The target is the LuxR C-terminal-related transcriptional regulator from Buttiauxella noackiae.

Target sequence: MDKFNICSQNLFFKCGVESVLNDLPVLGDSLIWDKLIITDSIESLLQLNIKDLKSHSVILFVKDHRYMSLINHYGFHIILTTLMMTETVEGIRRCLADVFCKIRRKINVYNNSLYTPGQVWLTERELNILMLSCSGKAVDIIANKLTLSQKSVLNYRAAALKKLGSNLSASMVNFMLSINKLHGIC

Starting binder: SPGLTEEERAKEIEYARLLRQAKPLHKRFYRLARRVHAGEDVEKNRAEAQEVGDQMMVVRRKMRAVAA

Every structure and outcome here is computed rather than measured, with each verdict on binding drawn from a predicted interface.

## Step 1: Gly3 and Tyr30

Asparagine in place of the binder's Gly3, with arginine in place of Tyr30, is expected to hurt. Position 3, in a loop, makes no lasting contact either way. Tyr30, on the first helix, rests against the target's Asn72, His73 and Trp121. Arginine reaches the target's His73, Tyr74 and Glu124 but leaves Trp121, perhaps a poor trade. The starting design remains the incumbent.

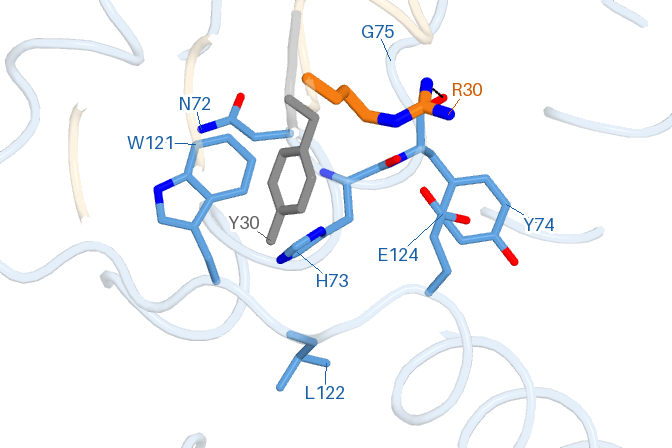
Arginine (orange) in place of Tyr30 (gray), with target residues in blue, including His73, Trp121 and Glu124. These views use one predicted model apiece and draw its polar contacts as dashes; the discussion ignores those that don't recur across predictions.

## Step 2: Leu4, Asp54 and Met63

Isoleucine in place of Leu4, asparagine in place of Asp54 and phenylalanine in place of Met63 are together expected to hurt. Position 4 hardly engages the target. On the second helix, position 54 still hydrogen-bonds to the target's Asn108, and 63 still meets its His77. These small local changes leave the decline unexplained.

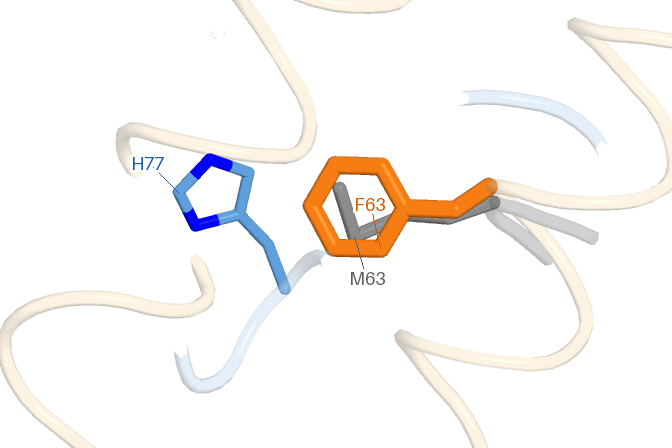
Phenylalanine in place of Met63, beside the target's His77.

## Step 3: Tyr30, Arg60 and Arg64

With arginine in place of Tyr30, methionine in place of Arg60 and lysine in place of Arg64, the change is expected to hurt badly. The incumbent's Arg60 and Arg64 hydrogen-bond to the target around Lys54 to Ser57 and His77. The variant has no reliable docked structure, so no single replacement can be blamed.

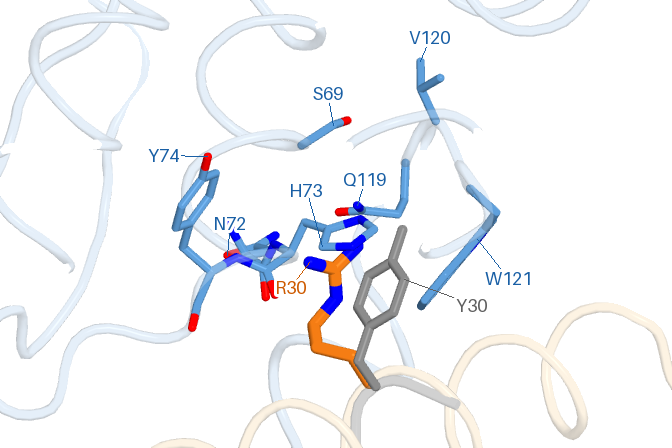
Arginine in place of Tyr30, overlaid on the earlier pose near the target's Asn72, His73 and Trp121.

## Step 4: Leu19 and His26

Asparagine in place of Leu19 and leucine in place of His26 are expected to hurt considerably. The binder's His26 hydrogen-bonds to the target backbone at Asn72, His73 and Gly75. Leucine's side chain cannot do this, which may be why the binder shifts, leaving it against the target's Gly75 to His77 and Tyr110. Position 19 swaps nonpolar contact with the target's Cys186 for a hydrogen bond to His77.

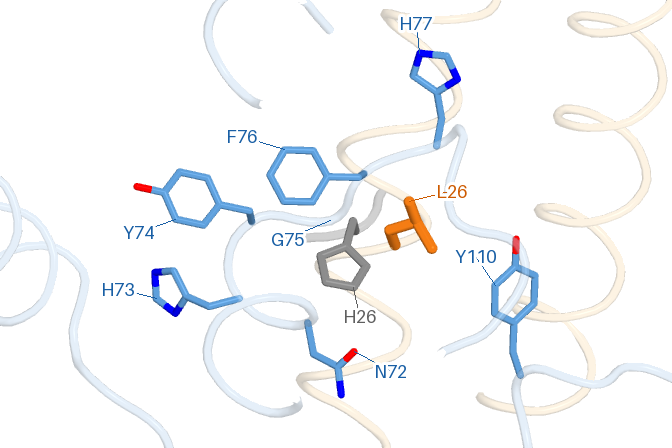
Leucine in place of His26, with the target's Asn72 to His77 and Tyr110.

## Step 5: Tyr15 and Met63

Putting lysine in place of Tyr15 and glutamate in place of Met63 is expected to hurt severely. The original side chains lie against the target's Lys54 and His77, respectively. Charges may suit these spots poorly, particularly a lysine beside a lysine, but the modelled complex is too uncertain to tell.

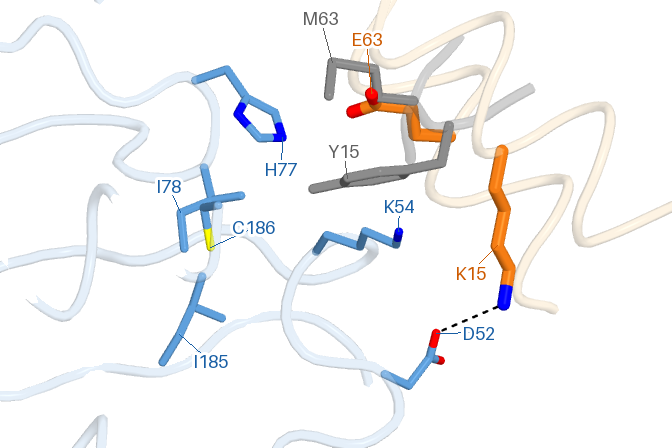
Lysine in place of Tyr15 and glutamate in place of Met63, near the target's Lys54, His77 and Cys186.

## Step 6: Arg46 and Met57

Tyrosine in place of Arg46, paired with isoleucine in place of Met57, is expected to hurt a great deal. Position 46 loses its hydrogen bond to the target's Tyr115, though the new ring contacts Leu114 and Tyr115. Position 57 keeps the target's Asn108 but loses Tyr110, possibly because branched isoleucine lacks methionine's reach.

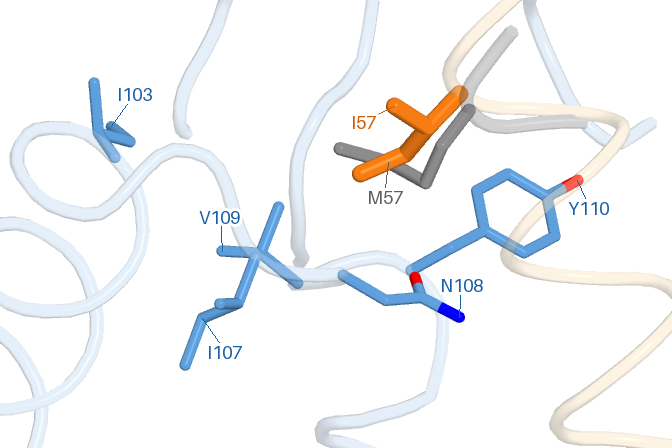
Isoleucine in place of Met57, near the target's Asn108 and Tyr110.

## Step 7: Ala33, Met56 and Arg64

Leucine in place of Ala33, alanine in place of Met56 and histidine in place of Arg64 are expected to hurt sharply. The binder settles differently. Small Ala33 fits against the target's Leu114 and Trp121, while leucine loses Trp121, suggesting limited room. Position 56 still touches the target's Tyr110, but 64 exchanges backbone bonds at the target's Lys54 to His56 for contacts with Trp33 and Ser57.

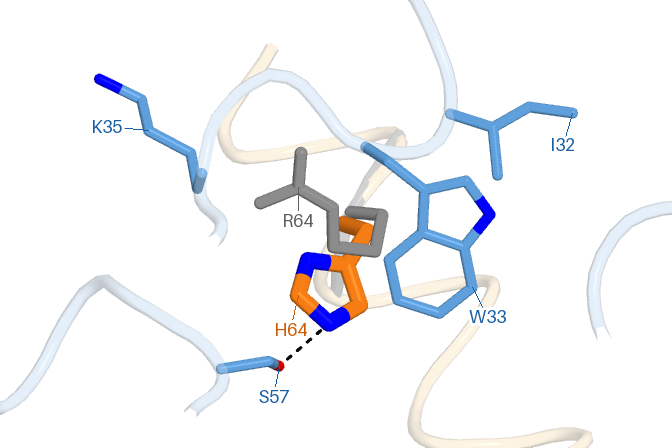
Histidine in place of Arg64, with the old binder overlaid on the new pose near the target's Trp33 and Ser57.

## Step 8: Tyr15 and His37

Phenylalanine in place of Tyr15 and tyrosine in place of His37 are expected to hurt heavily. The new rings keep their target partners, Lys54 and Trp121 respectively. Elsewhere, the binder's Glu8 loses its salt bridge to the target's Lys51, and Tyr30 its hydrogen bond to the target's His73. The contacts do not clearly account for so large a drop.

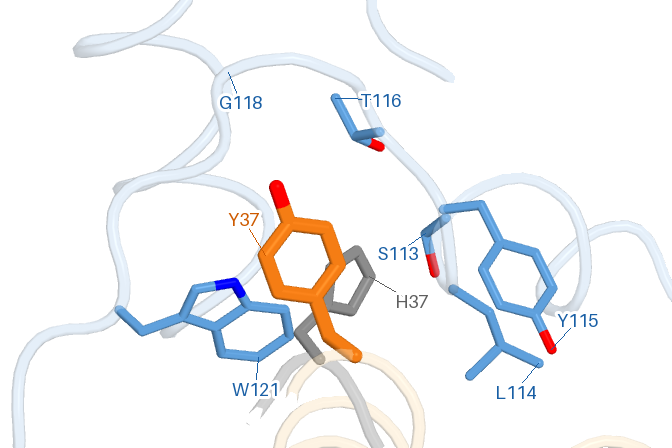
Tyrosine in place of His37, near the target's Leu114 and Trp121.

## Step 9: Tyr30 and His37

Combining phenylalanine in place of Tyr30 with tyrosine in place of His37 is also expected to hurt greatly. Both original residues touch the target's Trp121, and phenylalanine lacks the hydroxyl Tyr30 offers for hydrogen bonding. No dependable binding arrangement emerges. Tyrosine at 37 is shared with step 8, making it a suspect, though it is never tested alone.

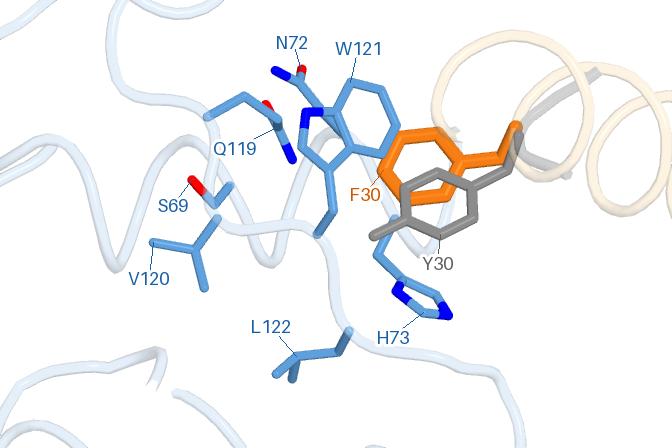
Phenylalanine in place of Tyr30, overlaid on the earlier pose near the target's His73, Trp121 and Leu122.

## Step 10: Gln50, Gly53 and Arg64

Glutamate in place of Gln50, serine in place of Gly53 and lysine in place of Arg64 are expected to help. Gly53 only grazes the target, whereas serine hydrogen-bonds to its Asn108 and Asn111, taking over partners that position 50 gives up. Lys64 lies against the target's Trp33, His56 and Ser57 and bonds to Ser57.

A small hydroxyl between amide side chains is a plausible gain, although the credit cannot be divided. All three replacements carry forward into the new incumbent.

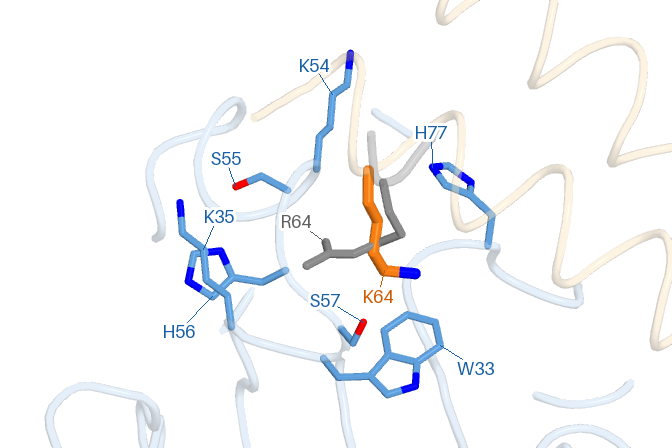
Lysine in place of Arg64, with the target's Trp33, His56 and Ser57.

## Step 11: Met63 and Lys64

Valine in place of Met63 and asparagine in place of Lys64 are expected to hurt. Both side chains are shorter. Valine loses the target's His77, and asparagine leaves the target's Trp33, His56 and Ser57 for Leu31. Further away, the binder's His26 loses its backbone bonds to the target's Asn72 and His73. The incumbent stands.

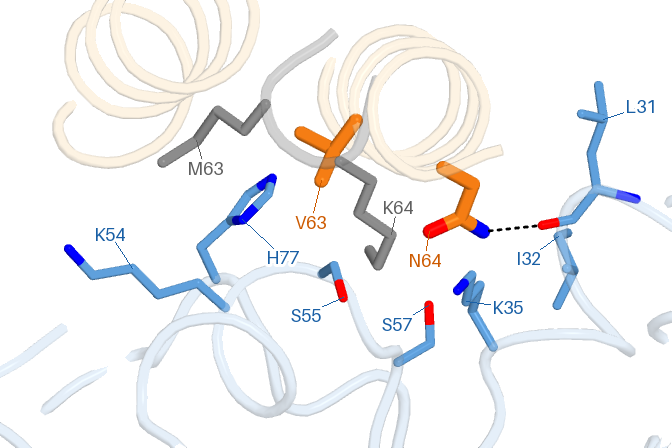
Asparagine in place of Lys64 and valine in place of Met63, near the target's Leu31, Ser57 and His77.

## Step 12: Tyr30 and Met63

Aspartate in place of Tyr30, alongside tryptophan in place of Met63, is expected to hurt substantially. A short, charged group replaces the ring next to the target's Trp121, and a bulky ring replaces the flexible chain next to its His77. Either could be disruptive, but the prediction finds no trustworthy placement for the binder.

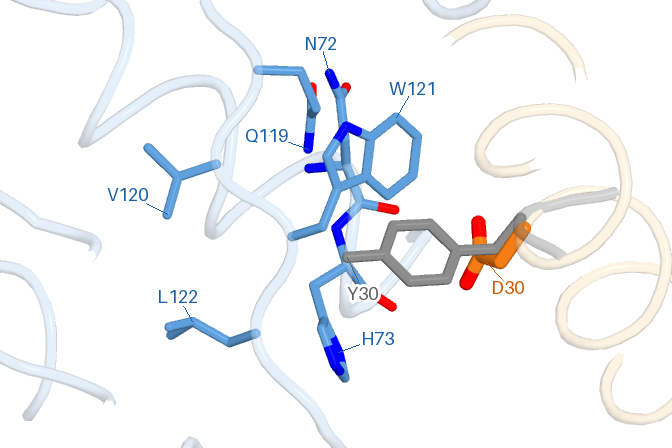
Aspartate in place of Tyr30, overlaid on the earlier pose near the target's Asn72, His73 and Trp121.

## Step 13: Glu8, His26 and Ala49

Tyrosine in place of Glu8, asparagine in place of His26 and valine in place of Ala49 are expected to hurt. Position 8 has no stable partner before or after. Asn26 keeps backbone bonds to the target's Asn72 and His73 but loses those to Gly75 and Tyr110, so it seems only a partial substitute. Valine, despite its size, merely brushes the target's Leu114, where alanine sits snugly.

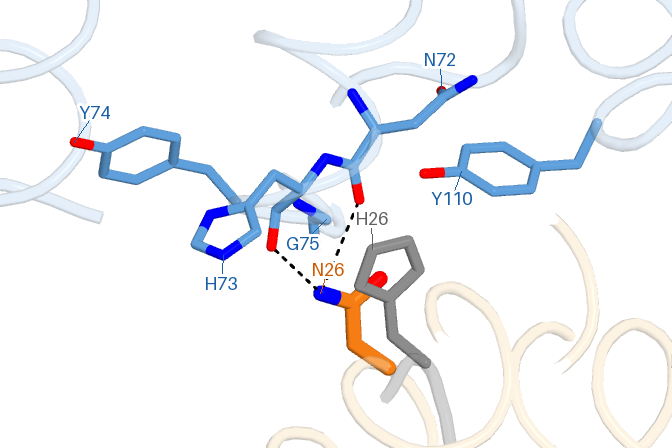
Asparagine in place of His26, with the target's Asn72, His73, Gly75 and Tyr110.

## Step 14: Tyr15, Tyr30 and Met56

Tryptophan in place of Tyr15, threonine in place of Tyr30 and isoleucine in place of Met56 are expected to make little difference. On the target, Trp15 keeps Lys54 and trades His77 for Cys186, Thr30 retains only Trp121, and Ile56 still meets Tyr110. Gains may offset losses, and a ring at 30 appears dispensable in this combination. None of the three is kept.

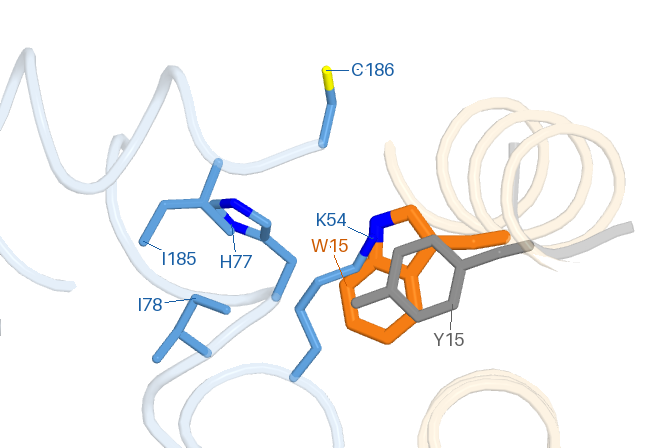
Tryptophan in place of Tyr15, near the target's Lys54, His77 and Cys186.

## Step 15: Leu19 and Arg60

Phenylalanine in place of Leu19 and isoleucine in place of Arg60 are expected to help. Leu19 reaches the target's His77, while phenylalanine also covers Phe76 and Cys186. Isoleucine gives up arginine's bonds to the target backbone and nestles against Phe76 and His77.

Both helices now bring nonpolar side chains to the same aromatic patch, and burying it probably outweighs the lost bonds. This pair joins the incumbent.

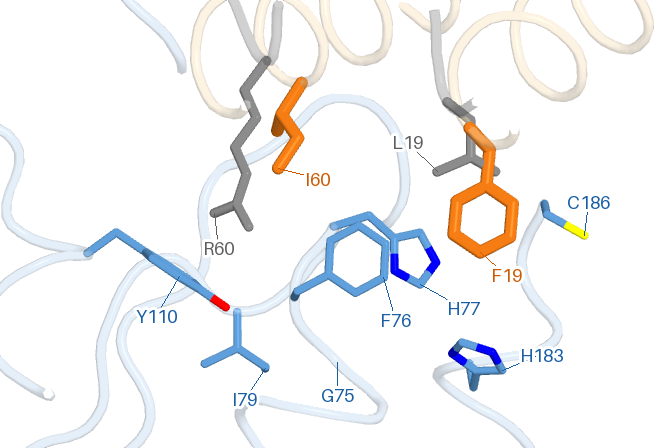
Isoleucine in place of Arg60 and phenylalanine in place of Leu19, around the target's Phe76, His77 and Cys186.

## Step 16: Tyr30 and Arg46

Arginine in place of Tyr30 and leucine in place of Arg46 are expected to hurt markedly. In the incumbent, Tyr30 sits among the target's His73, Trp121 and Leu127 and bonds to the Leu122 backbone, while Arg46 bonds to the target's Leu114 backbone. The variant cannot be docked with confidence. Arginine at 30 again accompanies a decline, though never on its own.

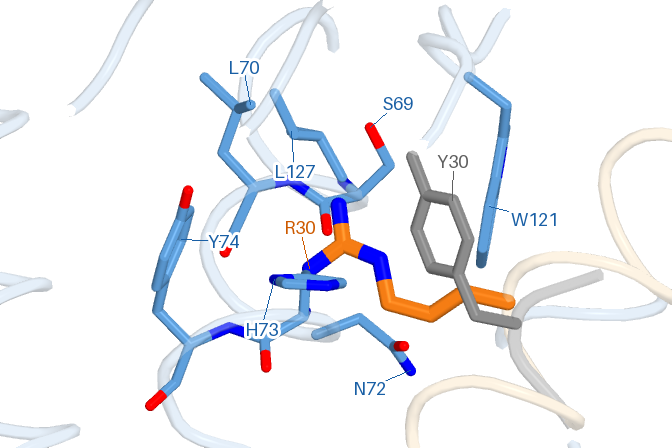
Arginine in place of Tyr30, overlaid on the earlier pose near the target's His73, Trp121 and Leu127.

## Step 17: His26, Tyr30 and Met57

Tyrosine in place of His26, glutamine in place of Tyr30 and glycine in place of Met57 are expected to hurt badly. Tyr26 touches the target's His73, Phe76 and Tyr110 but lacks histidine's hydrogen bonds. Gln30 only skims the target's Trp121, and Gly57 loses Tyr110. The binder's Arg31 also loses its salt bridge to the target's Glu124.

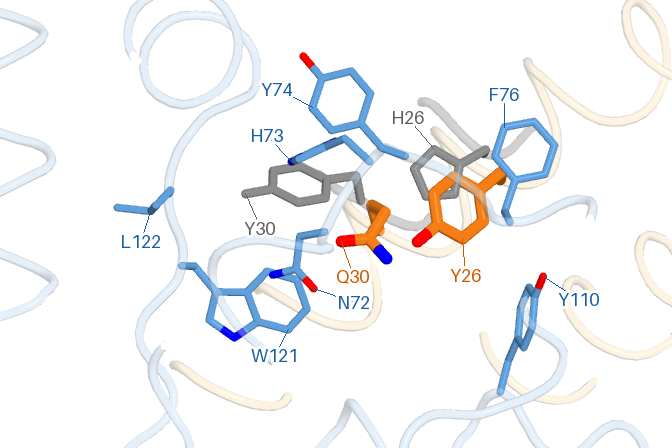
Tyrosine in place of His26 and glutamine in place of Tyr30, near the target's His73, Phe76, Tyr110 and Trp121.

## What the target wants

The best design comes from step 15. It carries Phe19, Glu50, Ser53, Ile60 and Lys64, has a confidently modelled interface, and is predicted to bind far better than the start.

Final binder: SPGLTEEERAKEIEYARLFRQAKPLHKRFYRLARRVHAGEDVEKNRAEAEEVSDQMMVVIRKMKAVAA

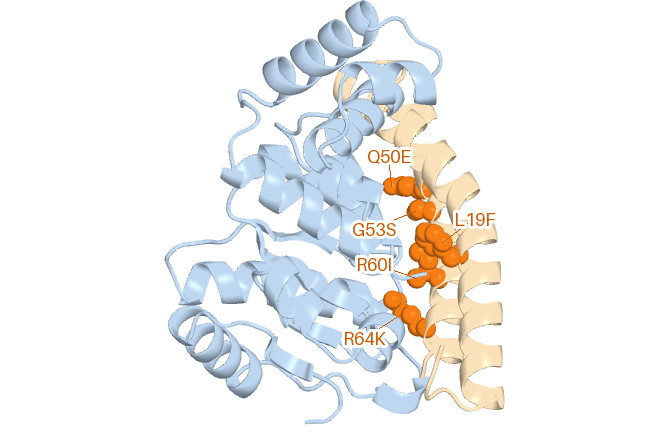
The final complex, with the target pale blue, the binder pale orange and side chains that differ from the start as orange spheres.

The predictions favor nonpolar cover over the target's Phe76 and His77, supplied by the binder's Phe19, Ile60 and Met63, and over its Tyr110, supplied by Phe29, Met56 and Met57. They favor histidine at binder position 26, bonding to the target's Asn72 and Tyr110. Around the target's Trp121 and Leu114, they favor keeping the binder's Tyr30, His37 and Arg46, with small alanines at 33 and 49.

The preferred polar contacts run from the binder's Ser53 to the target's Asn108 and Asn111, from Glu50 to the target's Tyr115, and from a long Lys64 to the target's His56 and His77 backbone.

Since every replacement is tested in company, the cautions are tentative. The predictions disfavor a charge at binder position 30, tyrosine at 37, shorter side chains at 57, and the replacements tried for His26, Arg46 and Met63.